# Nanobody variants against a YnfU family zinc-binding protein

The target is a YnfU family zinc-binding protein from the Brucella/Ochrobactrum group.

Target sequence: MFEKQIIGVTCPKCGSQIEQTIAWLKSNDKVICPGCGTDFTINSERLSAGLKKAEEAFSKLRKSREL

Starting nanobody, numbered sequentially along the chain: EVQLVESGGGLVQPGGSLRLSCAASGRGYTILFMAWYRQAPGKGRELVAGILLDGITGYADSVKGRFTISRDNAKNTLYLQMNSLRPEDTAVYYCVAYAVDLVKIPGDDDDDDDYWGQGTLVTVSS

Predicted complex (target, then binder):
């Protein structure tokens, strides 16, 4: 549940940080760098898989706590 | 790739305190979750504490109330404050980051998204 969290994506050409919400990155897999104008594709599948893995690891801590 | 360097381990008496640090570095990655694991001699790895992107923290029951995880986003550094240490806390402590490369580049880039430091030894003994 990280939809409103802002994360940075590094432009592969110029190195500028592009800050966007996770919700936006999941919905928009093509990004145009505001610094240099190059476009690139977000790996939304890898983002989703990584978030799921993070959520699963944290849930083990919460699950043992809740009961 | 992400590089994680732990520091702050050492020898401490029971009841003492230590603060571990983990400096994260590397470009082209996004860290989704950071945690501390530990491994005592002859035992498996144990998840000790974790911190989510939104700053929510979680702890294993064995350390709750004694350990505090925190992150300094400006320094890109993870900390573990360990208080009221016991001999049972003796272990190598590992900083772990779940990180992803979000930029899709033709030619397939299947980097691992689990990154581990080399570990820092904490010994709690009289």
């Amino acid at each position: 549940m990280f939809e409103k969290q802002i994360i940075g994506v590094t432009c592969p050409k110029c190195g500028s940080q592009i800050e966007q919400t996770i919700a936006w990155l999941k919905s928009n897999d093509k990004v145009i760098c505001p610094g240099c104008g190059t476009d690139f594709t977000i790996n939304s599948e890898r983002l989703s898989a990584g978030l799921k893995k993070a959520e699963e690891a944290f849930s083990k801590l919460r699950k043992s706590r809740e009961l | 790739e992400v590089q994680l360097v732990e520091s702050g381990g050492g020898l401490v008496q029971p009841g003492g305190s230590l603060r571990l640090s983990c400096a994260a570095s590397g470009r082209g990655y996004t860290i989704l979750f950071m945690a501390w694991y530990r491994q005592a001699p002859g035992k498996g790895r144990e998840l000790v504490a974790g911190i989510l992107l939104d700053g929510i923290t979680g702890y294993a029951d064995s350390v709750k109330g004694r350990f505090t995880i925190s992150r300094d986003n400006a320094k890109n550094t993870l900390y573990l404050q360990m208080n009221s240490l016991r001999p049972e806390d003796t272990a190598v402590y590992y900083c772990v980051a779940y990180a992803v490369d979000l930029v899709k580049i033709p030619g397939d880039d299947d980097d691992d998204d689990d990154y581990w430091g080399q570990g820092t030894l904490v010994t709690v003994s009289s």

Every structure and every effect on binding described here is a computational prediction, not a measurement.

## CDR2 and CDR3 along the target helix

Step 1 changes the binder's Thr57 to Arg in CDR2 and Asp111 to Glu in CDR3. Predicted binding is about the same, so the starting design remains the incumbent, the best design so far. Either side chain at 57 only grazes target Phe58, and neither acid at 111 holds a steady contact, which probably explains the indifference.

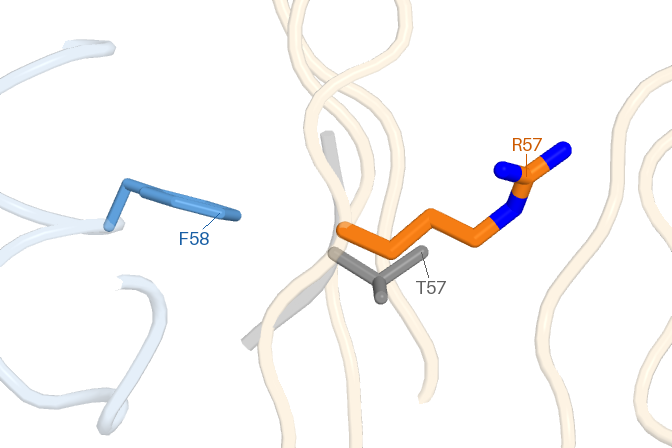
Thr57 to Arg beside target Phe58, with the old side chain gray, the new one orange and the target blue. The close-ups each come from a single predicted structure, whose polar contacts are dashed; the text goes by what most predictions agree on, which may be fewer bonds.

Step 2 substitutes Asp54 to Thr in CDR2 and Asp113 to Phe in CDR3. The pair is a predicted gain and is carried forward. Position 54 shifts its contact from target Gln5 to Phe2. Phe113 gives up a salt bridge to target Lys53 and lies against Arg46, Ala49, Gly50 and Lys53 of the helix. Small alanine and glycine residues plausibly leave room for a ring there, although neither substitution is tested alone.

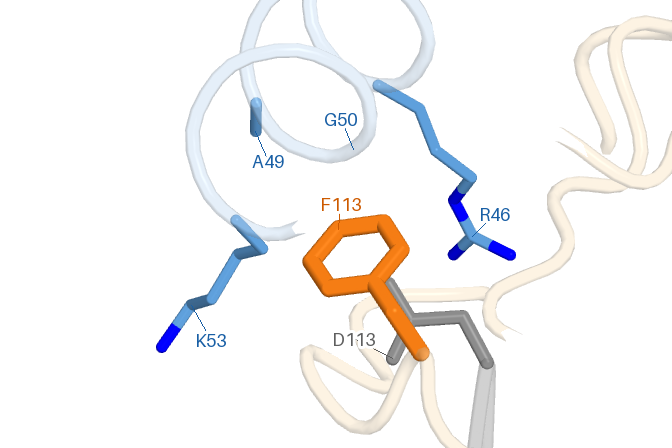
Asp113 to Phe with target Arg46, Ala49, Gly50 and Lys53.

Step 3, Asp114 to Trp in CDR3, outperforms the incumbent in silico and replaces it. Asp114 pairs with target Lys53 in the starting design but by now has no steady partner, whereas the indole rests on target Ala57. Covering this nonpolar spot is a likely benefit. Nearby, binder Asp112 picks up a salt bridge to Lys53, and Phe113 loses contact with target Arg46 and Ala49.

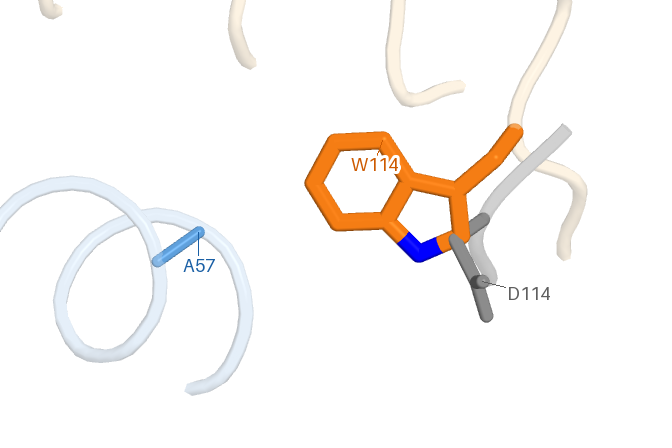
Asp114 to Trp beside target Ala57.

Step 4 takes Tyr98 to Leu in CDR3, with essentially no change in predicted binding, and the incumbent stays. Leucine keeps the contacts with target Gly50 and Lys53 and adds Ala54, so the ring appears dispensable. Elsewhere, binder Asp108 gains a salt bridge to target Arg46, while Asp112 loses its bridge to target Lys53.

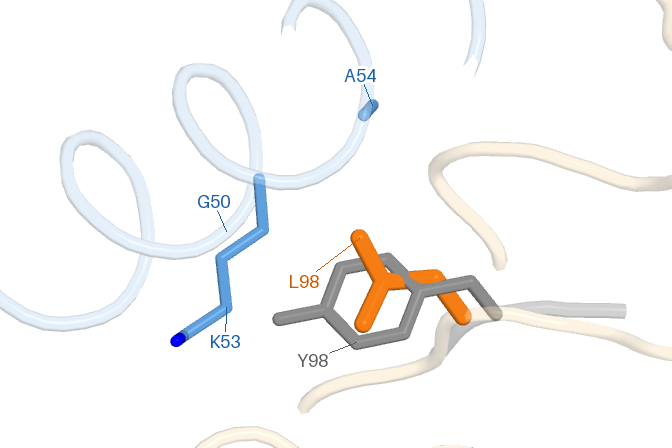
Tyr98 to Leu with target Gly50, Lys53 and Ala54.

## CDR1 and CDR2 near target Thr10 and Phe58

Step 5, Arg27 to Gln in CDR1, is about neutral in silico and is not kept. Both residues merely brush Thr10 on a target strand, suggesting that the positive charge contributes little.

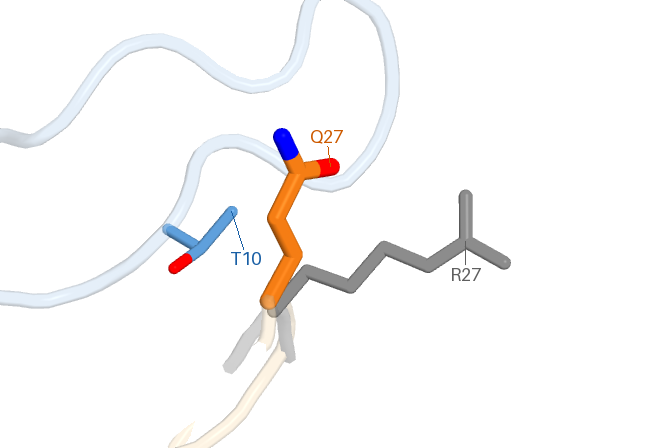
Arg27 to Gln beside target Thr10.

Step 6 changes Ile56 to Gly in CDR2 and gives a poorer predicted binder, so isoleucine stays. Ile56 sits against target Phe58, which glycine hardly reaches, and binder Leu52 also comes away from target Phe2. Removing the side chain probably leaves the aromatic surface less covered and may loosen the loop.

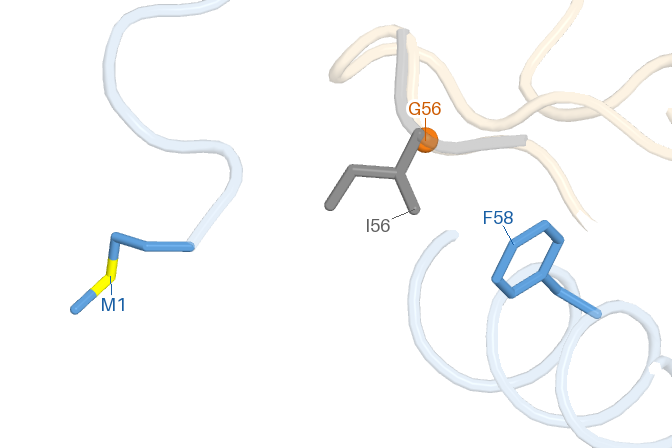
Ile56 to Gly with target Met1 and Phe58.

## CDR3 at the target strands

Step 7 substitutes Leu102 to Trp. This is expected to hurt binding, and the incumbent stands. Leu102 nestles against target Leu47 while its backbone hydrogen-bonds to that of target Asn43. Tryptophan reaches target Val9, Ile42, Asn43 and Leu47, but the hydrogen bond is gone. The bulky ring may push the backbone out of position, a cost that broader contact does not seem to repay.

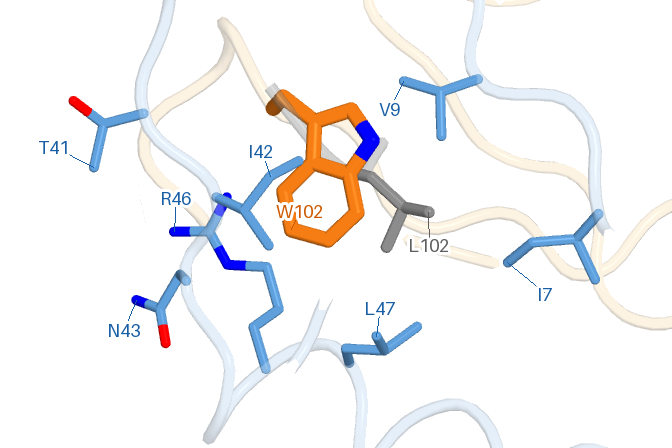
Leu102 to Trp among target Val9, Ile42, Asn43 and Leu47.

With Val103 to Glu in step 8, predicted binding is far weaker, and valine is retained. Valine contacts target Pro12 and Phe40, whereas glutamate keeps only Pro12. The neighboring binder Leu102 also loses its backbone bond to target Asn43 and its contact with target Leu47. A carboxylate is costly to remove from water, and placing one at this nonpolar patch probably unsettles the adjoining loop.

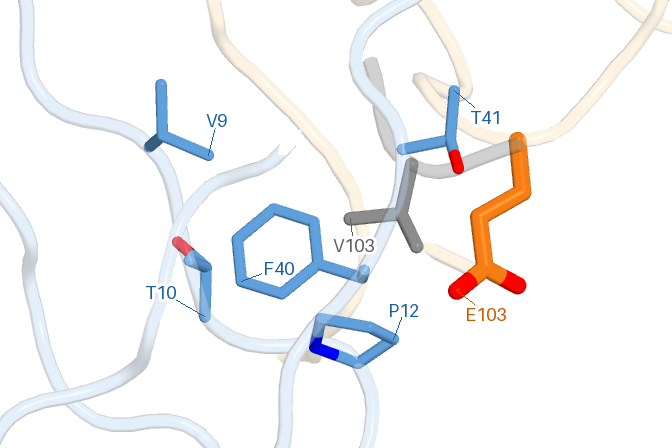
Val103 to Glu with target Val9, Pro12 and Phe40.

## The helix face and its flanks

Step 9, Leu32 to Val in CDR1, brings a large predicted loss and is set aside. Leucine lies over target Gly50 and Leu51, while valine touches Leu51 and Ala54. Binder Leu52 also trades target Phe2 for Ala54. Both side chains at 32 are hydrophobic, so shape is the likely issue: the shorter, beta-branched valine may not fill the space above the glycine.

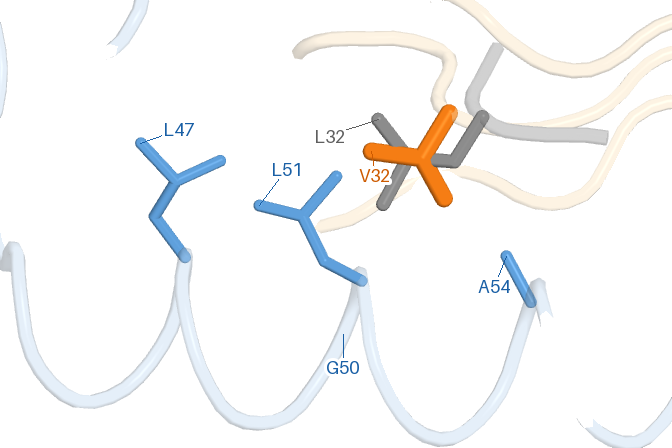
Leu32 to Val with target Leu47, Gly50, Leu51 and Ala54.

Step 10 combines Phe33 to Met in CDR1 with Val103 to Ile in CDR3. The variant underperforms by a wide margin in silico, and neither is kept. Methionine meets the same target residues as the ring, Ala54, Ala57 and Phe58, while isoleucine adds target Val9 to Pro12 and Phe40. Farther off, binder Thr30 loses target Ile7 and binder Leu53 loses target Phe2. A poorer fit at 33 or crowding at 103 could be responsible, and this step cannot separate them.

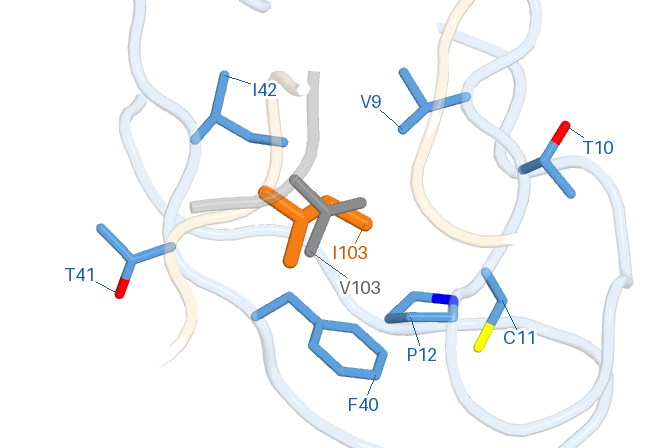
Val103 to Ile with target Val9, Pro12 and Phe40.

Step 11 changes Thr57 to Val and Gly58 to Leu in CDR2, producing a much poorer predicted binder that is dropped. Position 57 still only skims target Phe58. Leucine presses on target Phe58, Leu61 and Arg62, where glycine makes little contact. The binder shifts on the target, and its Phe33 loses target Ala54 and Ala57. The added bulk may act as a wedge, though the leucine is not tested alone.

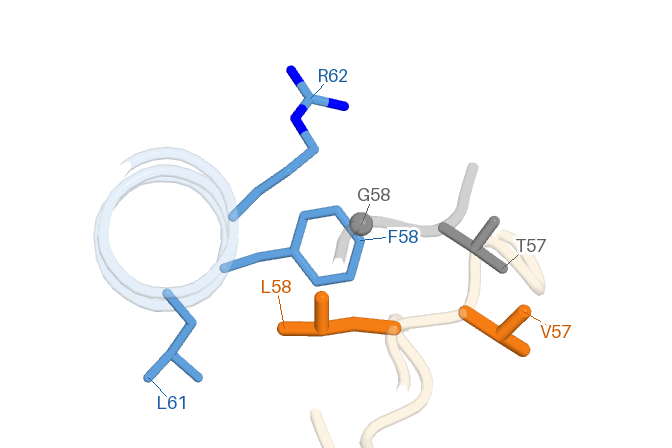
Gly58 to Leu and Thr57 to Val with target Phe58, Leu61 and Arg62.

## The edges of CDR2 and CDR3

Step 12 makes the substitutions Thr54 to Asp, Thr57 to Ile and Asp112 to Arg. Predicted binding is weaker, so the incumbent holds. Asp54 touches target Phe2 and Gln5 as threonine does, and Ile57 gains a backbone hydrogen bond with target Ser64. Arg112 gives up the salt bridge to target Lys53 and finds no steady partner. These contacts do not establish which substitution is responsible.

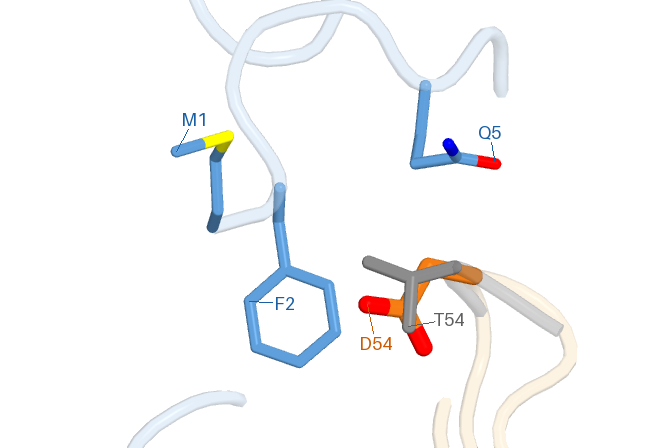
Thr54 to Asp with target Met1, Phe2 and Gln5.

In step 13, Tyr98 to Asn, Asp111 to Asn and Asp112 to Tyr together yield a predicted loss and are not adopted. Tyr98 lies on target Gly50 and Lys53, but the small, polar Asn98 scarcely reaches the helix. Asn111 gains a backbone hydrogen bond to target Arg46, and Tyr112 exchanges a salt bridge for packing against target Ala49 and Lys53. Thinner coverage at 98 is one plausible cause within this set.

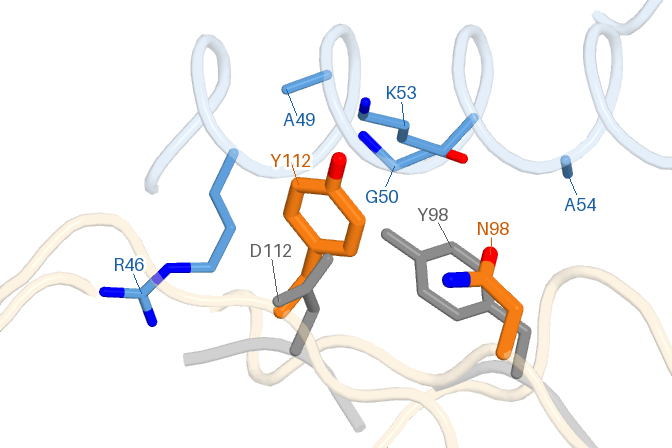
Tyr98 to Asn and Asp112 to Tyr with target Ala49, Gly50, Lys53 and Ala54.

Step 14 joins Thr54 to Ser, Asp101 to Lys and Val103 to Ile. It underperforms in silico, leaving the incumbent in place. Serine keeps target Phe2 but not Gln5, and Lys101 only grazes target Asn43 and Arg46. Ile103 again adds target Val9, while binder Thr30 loses target Ile7 and binder Leu52 and Leu53 lose target Phe2. The resemblance to step 10 casts suspicion on isoleucine without isolating it.

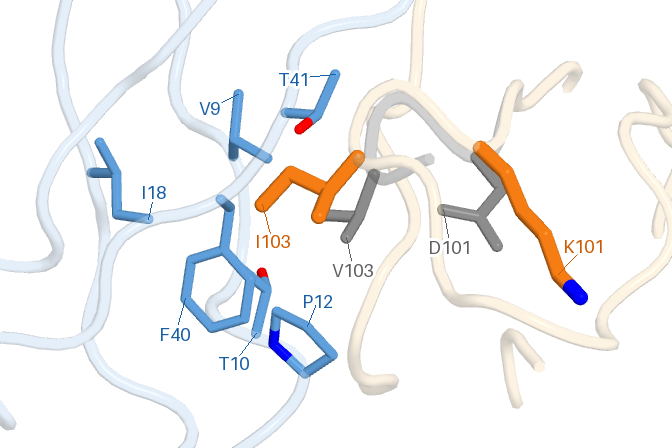
Val103 to Ile and Asp101 to Lys with target Val9, Pro12, Phe40 and Thr41.

Step 15 joins Tyr98 to Leu, Asp101 to Gln and Asp112 to Arg. Predicted binding is stronger, and this variant becomes the incumbent. Leu98 adds target Ala54 to Gly50 and Lys53, and Gln101 makes a backbone hydrogen bond to target Arg46, which aspartate only brushes. The gain comes despite losing the salt bridge at 112 and binder Thr30's contacts with target Ile7 and Gly8. Leu98 alone is neutral and Arg112 also appears in a losing set, so Gln101 or the combination may matter.

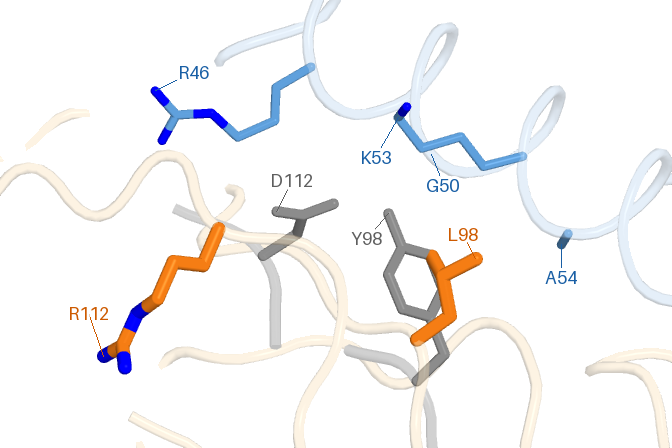
Tyr98 to Leu and Asp112 to Arg with target Arg46, Gly50, Lys53 and Ala54.

Step 16, Ile56 to Thr, leaves predicted binding about level and is not carried forward. Threonine rests on target Phe58 just as isoleucine does. Taken with the glycine variant, this suggests that position 56 needs a side chain that reaches the ring, and that a partly polar one will do.

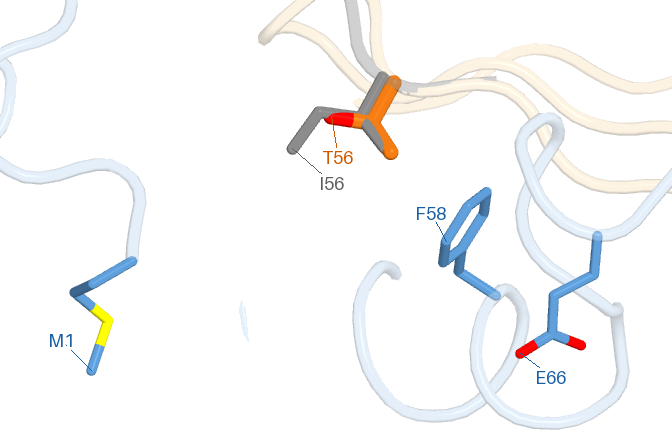
Ile56 to Thr with target Met1, Phe58 and Glu66.

## What the target wants from a binder

The best design overall comes from step 15 and is a far better predicted binder than the start, with a confidently modelled interface. It carries Asp54 to Thr, Tyr98 to Leu, Asp101 to Gln, Asp112 to Arg, Asp113 to Phe and Asp114 to Trp.

Best design: EVQLVESGGGLVQPGGSLRLSCAASGRGYTILFMAWYRQAPGKGRELVAGILLTGITGYADSVKGRFTISRDNAKNTLYLQMNSLRPEDTAVYYCVALAVQLVKIPGDDDDRFWYWGQGTLVTVSS

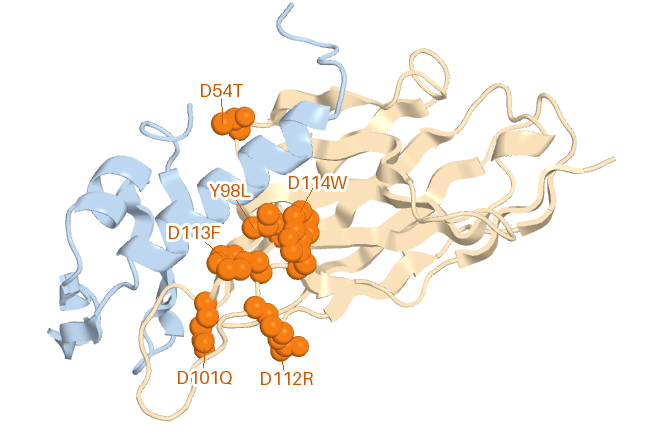
The whole final complex, with the target pale blue, the binder pale orange and side chains that differ from the start as orange spheres.

The predictions favor nonpolar coverage of the target helix from Arg46 to Phe58. The binder supplies it with Leu32, Phe33, leucine or tyrosine at 98, and aromatic rings in place of acids at 113 and 114, of which only Trp114 is tested alone. Salt bridges to target Lys53 appear expendable. Around target Phe2 and Phe58, the favored design uses binder Leu52, Leu53 and Thr54, with isoleucine or threonine at 56.

At the target strands, the predictions favor moderate aliphatic side chains, binder Leu102 and Val103, with backbone hydrogen bonds from Leu102 and Lys104 to target Asn43 and Thr41. They disfavor valine at binder position 32, glycine at 56, tryptophan at 102 and glutamate at 103. Leucine at 58 and isoleucine at 103 are also suspect, though seen only in combinations. Added bulk is expected to help where it covers open target surface while preserving the helix packing and backbone pairing.